User: The target is a pentapeptide repeat-containing protein from Cyanophyceae.

Target sequence: MDAEELLERYNAGERDFSGVDLSRANLSGANLSAANLSAAILWGTDLRDANLSGADLNRADLRVSRMEGVNLQDTNLKGANWHGAEMYGAFFCNTVMPDGDIVAEPNWLE

Starting minibinder: QKSPSEKAYLAFKKELEENLKKAQKELKELEASSSSSSESKKEIEFLKGFIAKIEKVKKKIEYDYEQEQQ

However plausible, the structures and binding effects discussed here are computed, not measured.

What does the first step, Leu16Ser + Phe46Arg + Phe50His, do to the binder?

Expert: Predicted affinity is lower, so the starting design remains the current lead. Three hydrophobic side chains, one on helix 1 and two on helix 2, become polar or charged. That may remove useful packing surface, but neither design has a reliable placement on the target.

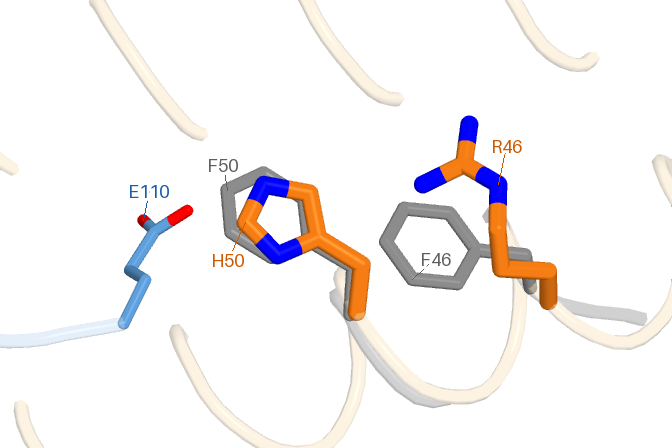
Phe50His and Phe46Arg near target Glu110, with the old binder laid onto the new pose; old side chains are gray, new ones orange and target residues blue. The close-ups each come from a single predicted structure, whose polar contacts are dashed; only those that persist from model to model count as bonds in the text.

User: What about Gly49Gln?

Expert: Predicted affinity is about the same, and the change is dropped. Glutamine generally suits a helix better than glycine, but adding it to helix 2 leaves the binding mode uncertain.

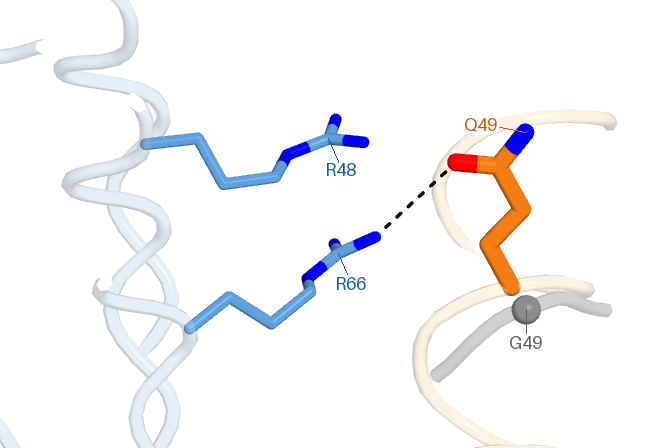
Gly49Gln with target Arg48 and Arg66.

User: And Glu15Ala?

Expert: This gives lower predicted affinity, so Glu15 stays. Helix 1 loses an acidic side chain, though without a dependable pose no lost partner can be named.

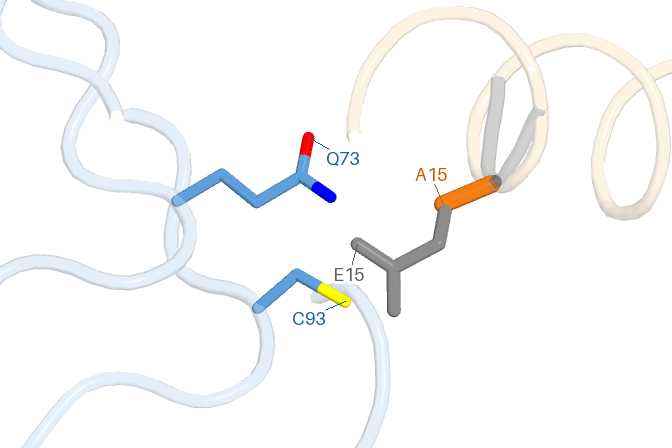
Glu15Ala with target Gln73 and Cys93, the old binder laid onto the new pose.

User: How does Phe46Asp + Phe50Asn + Ile54Met fare?

Expert: Its predicted affinity is lower than the current lead's, and it is discarded. Both phenylalanines on helix 2 again give way to polar residues, hinting that large rings are useful there. However, the docking remains unresolved, and Ile54Met could also contribute.

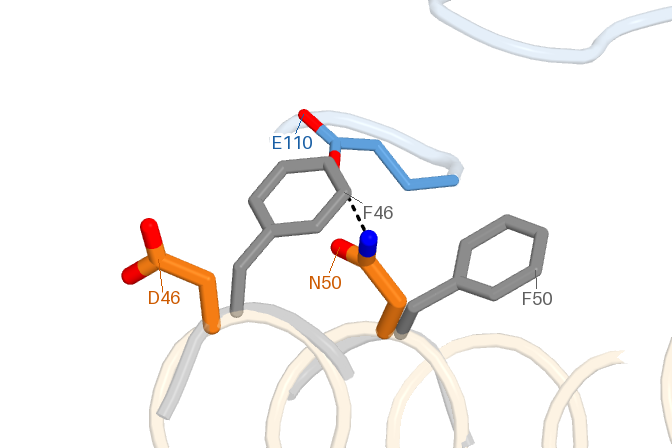
Phe50Asn and Phe46Asp with target Glu110, the old binder laid onto the new pose.

User: What happens with Glu26Lys?

Expert: Reversing this charge on helix 1 lowers predicted affinity, so Glu26 stays. The position may prefer an acid, although there are no trustworthy contacts to show why.

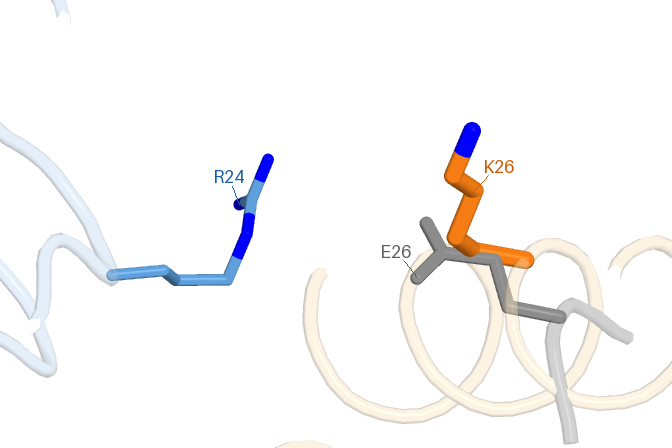
Glu26Lys with target Arg24.

User: And Lys56Thr?

Expert: Predicted affinity hardly moves. A short, neutral side chain replaces a long, positive one on helix 2, and the binder still finds no clear placement. The starting design remains the current lead.

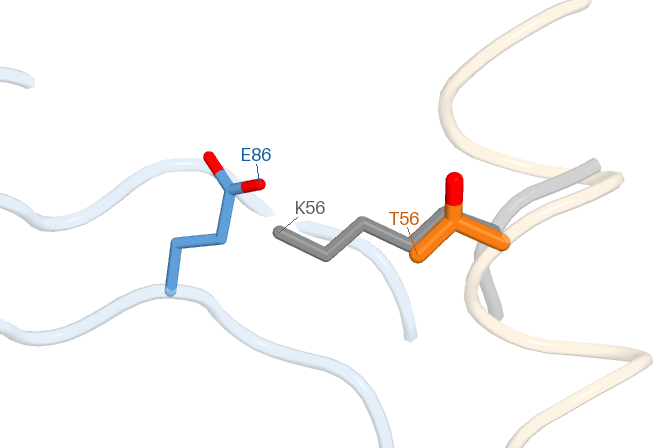
Lys56Thr with target Glu86.

User: What does Asn19His + Phe50Tyr do?

Expert: Predicted affinity is much higher, and this becomes the current lead. A credible pose now appears on the target's loops. Binder His19, on helix 1, and Tyr50, on helix 2, both lie against target Trp43 and hydrogen-bond to it, while Tyr50 also meets target Arg24. Rings bearing polar groups plausibly suit tryptophan, which offers both a broad face and hydrogen bonding. This step cannot divide the credit between the two changes.

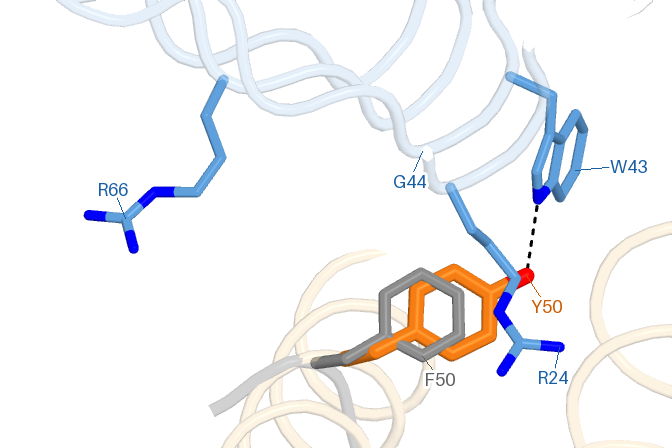
Phe50Tyr with target Arg24, Trp43, Gly44 and Arg66.

User: What about Glu26Tyr + Ile54Trp?

Expert: The pair has much lower predicted affinity and is dropped. In the current lead, binder Glu26 forms a salt bridge with target Arg24, and binder Ile54 just grazes target Val64. The variant has no reliable pose. Tyrosine cannot keep the charge pairing, and tryptophan may be too bulky, so either could be responsible.

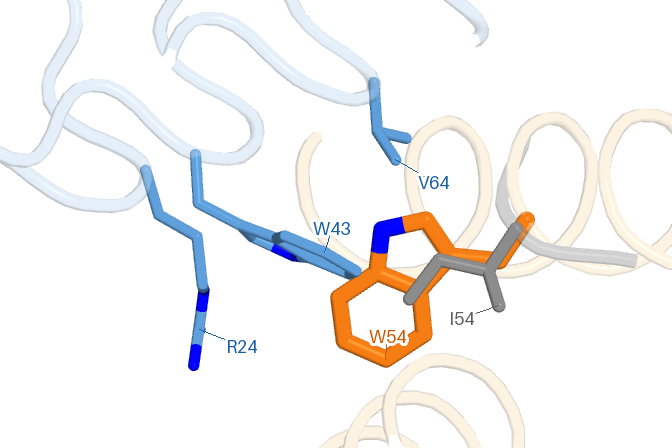
Ile54Trp with target Arg24, Trp43 and Val64, the variant laid onto the earlier pose.

User: And Ser34Gly + Lys53His + Glu68Ala?

Expert: Predicted affinity is essentially unchanged, and none is kept. Binder positions 34, in the loop, and 68, on helix 2, make no lasting target contact. Binder Lys53 rests against target Val64 and Glu86, forming a salt bridge to Glu86 and a hydrogen bond to the Gly84 backbone. Histidine keeps the packing but exchanges those bonds for one to the target's Val64 backbone and contact with its Arg66. Binder Phe46 also reaches target Asp46. Gains and losses seem to cancel.

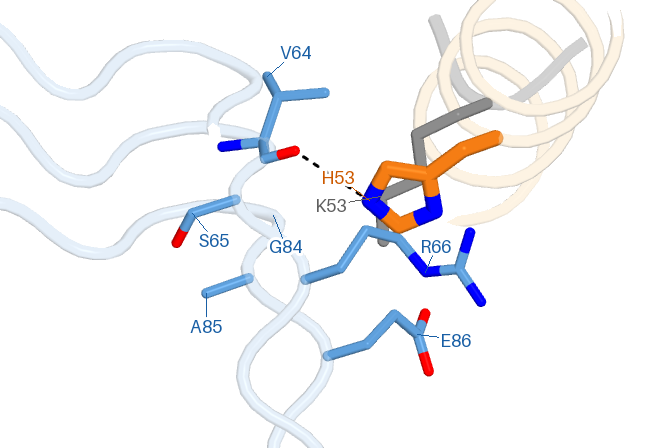
Lys53His with target Val64, Arg66, Gly84 and Glu86.

User: How does Phe46Tyr + Lys53Phe + Glu62Lys fare?

Expert: Higher predicted affinity makes this the current lead. Where binder Phe46 only leans on target Arg24, tyrosine hydrogen-bonds to the backbone of target Arg24 and Ala25 and sits against Asn26 and Asp46. Binder Phe53 gives up lysine's polar bonds but covers target Val64, Ser65, Arg66 and Glu86. Binder position 62 has no steady contact either way.

Elsewhere, binder Leu16 gains contact with target Val64, while binder Phe12 and Glu15 lose their packing with target Arg63 and Trp43, respectively. The new hydroxyl and the new ring could both help, but neither is tested alone.

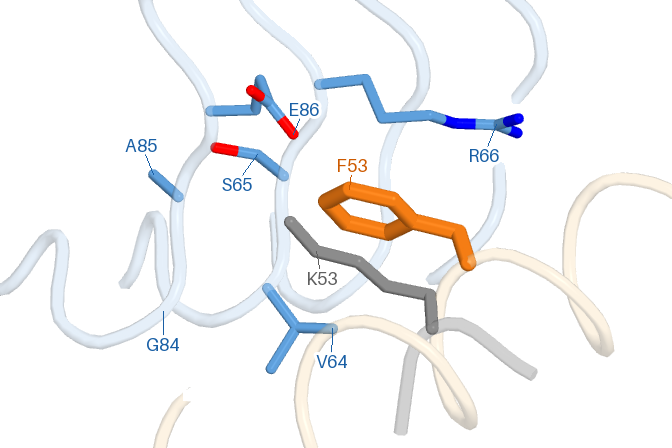
Lys53Phe with target Val64, Ser65, Arg66 and Glu86.

User: What comes of Phe12Gln + Lys56Tyr?

Expert: Predicted affinity is far lower, so the current lead stands. There, binder Phe12 on helix 1 nestles against target Val64 and His83, and binder Lys56 forms a salt bridge with target Glu86. With that ring and that charge both gone, the pose becomes uncertain, and either loss might explain it.

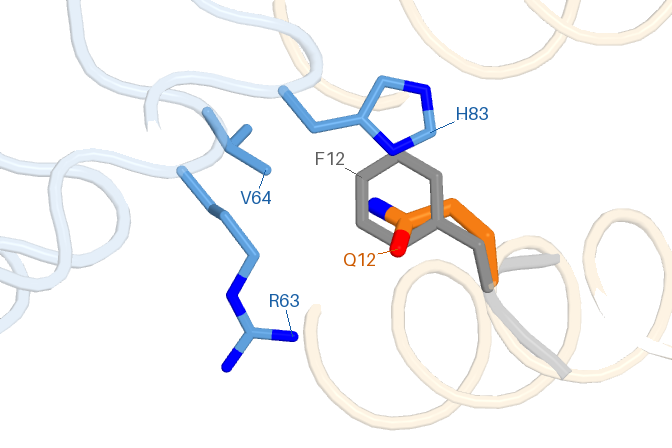
Phe12Gln with target Arg63, Val64 and His83, the variant laid onto the earlier pose.

User: And Glu26Asp?

Expert: Predicted affinity is higher, and the change joins the current lead. Both acids form a salt bridge with target Arg24, but aspartate is one carbon shorter. Binder Glu15 now touches and hydrogen-bonds to target Trp43, and binder Leu47 meets target Arg24, while binder Phe53 leaves target Ser65. The shorter link may let the helices settle more snugly.

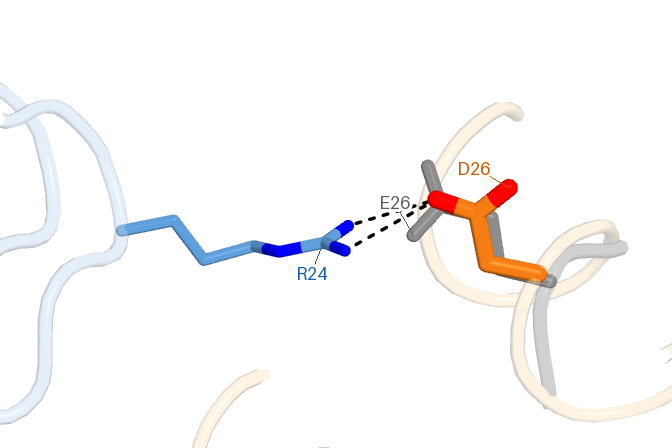
Glu26Asp with target Arg24.

User: What about His19Glu + Tyr50Arg + Phe53Leu?

Expert: Together they make predicted affinity much lower, and all are dropped. In the current lead, His19 contacts target Trp43; Tyr50 contacts target Arg24, Trp43 and Gly44; and Phe53 contacts target Val64, Arg66 and Glu86. Replacing all three rings leaves no dependable pose. Lost packing is a likely cause, and the new arginine may also repel target Arg24.

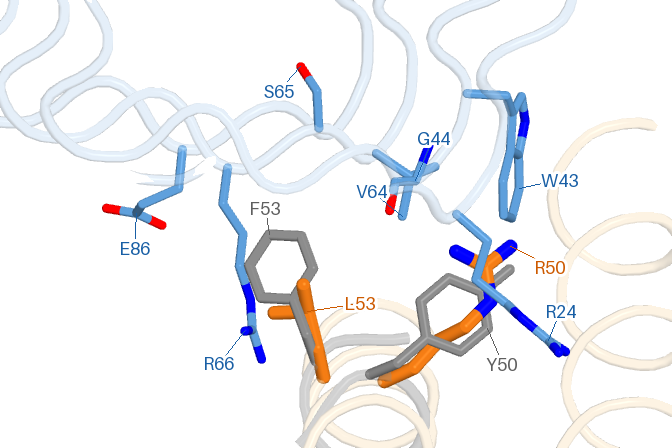
Phe53Leu and Tyr50Arg with target Arg24, Trp43, Val64 and Glu86, the variant laid onto the earlier pose.

User: What does Tyr50Phe do by itself?

Expert: Predicted affinity is much lower, so Tyr50 stays. Either ring lies against target Arg24, Trp43 and Gly44. Binder Leu47 loses target Arg24 and binder Phe53 regains target Ser65, shifts that hardly explain so large a drop. This step isolates the hydroxyl as important, although the current lead shows no steady hydrogen bond from Tyr50 to the target.

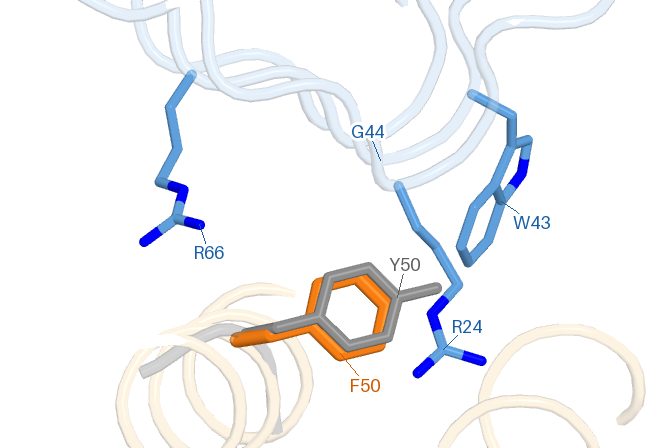
Tyr50Phe with target Arg24, Trp43, Gly44 and Arg66.

User: And His19Glu + Asp26Glu + Leu30Ala?

Expert: The result is far lower predicted affinity, and nothing is kept. Like histidine, binder Glu19 touches target Trp43, and it adds a salt bridge to target Arg24. Binder position 26 keeps its own bridge, and position 30 has no stable target contact. Binder Leu47 and Ile54 lose target Arg24 and Trp43, respectively, while binder Phe53 regains target Ser65. Undoing Glu26Asp probably accounts for some of the drop, and the extra salt bridge does not compensate.

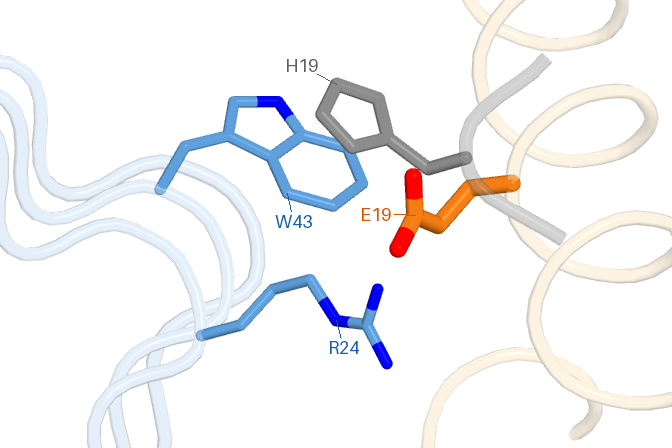
His19Glu with target Arg24 and Trp43.

User: How about Phe12Arg + Tyr50Phe?

Expert: Predicted affinity is much lower, and the current lead holds. Binder Phe12's contacts with target Val64 and His83, and Tyr50's around target Trp43, give way to an uncertain pose. Arginine may fit poorly near target Arg63, but Tyr50Phe is very costly alone, so the effect of Phe12Arg is unknown.

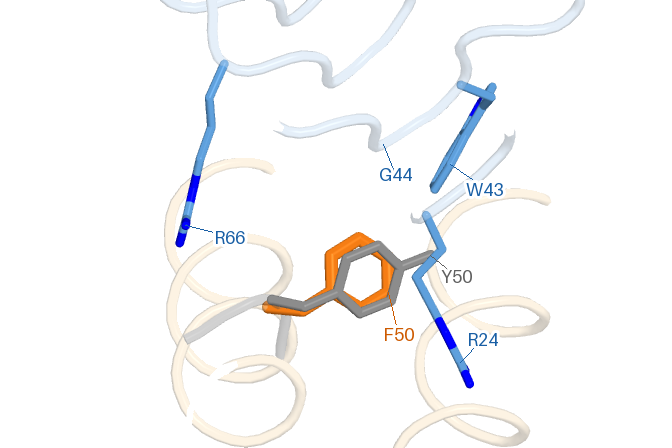
Tyr50Phe with target Arg24, Trp43, Gly44 and Arg66, the variant laid onto the earlier pose.

User: Which design is best overall, and what does this target want?

Expert: The best carries Asn19His + Glu26Asp + Phe46Tyr + Phe50Tyr + Lys53Phe + Glu62Lys. Its predicted affinity is much higher than the starting design's, and its interface is modelled with confidence.

Final sequence: QKSPSEKAYLAFKKELEEHLKKAQKDLKELEASSSSSSESKKEIEYLKGYIAFIEKVKKKIKYDYEQEQQ

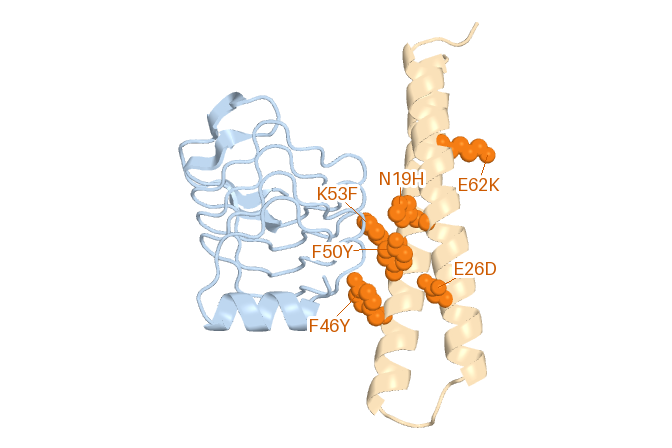
The final complex, with the target pale blue, the binder pale orange and side chains that differ from the start as orange spheres.

The predictions favor a binder that surrounds target Trp43 and Arg24. The clearest preferences, each supported by a single change, are tyrosine at binder position 50, touching both, and aspartate at 26, pairing with the arginine. Binder Glu15, Leu16, His19 and Ile54 also enclose the tryptophan, with Glu15 bridging to target Arg63, while binder Leu47 flanks target Arg24.

With less certainty, they favor binder Tyr46 for backbone hydrogen bonds, Phe12 and Phe53 as rings around target Val64, and Lys56 as a positive partner for target Glu86. Binder Val57 touches target Gly84 but is untested.

They disfavor removing the hydroxyl at binder position 50 or the acids at 15 and 26. Combinations that replace the rings at 12, 19, 46 or 53 with non-aromatic side chains, or put tryptophan at 54, also give lower predicted affinity.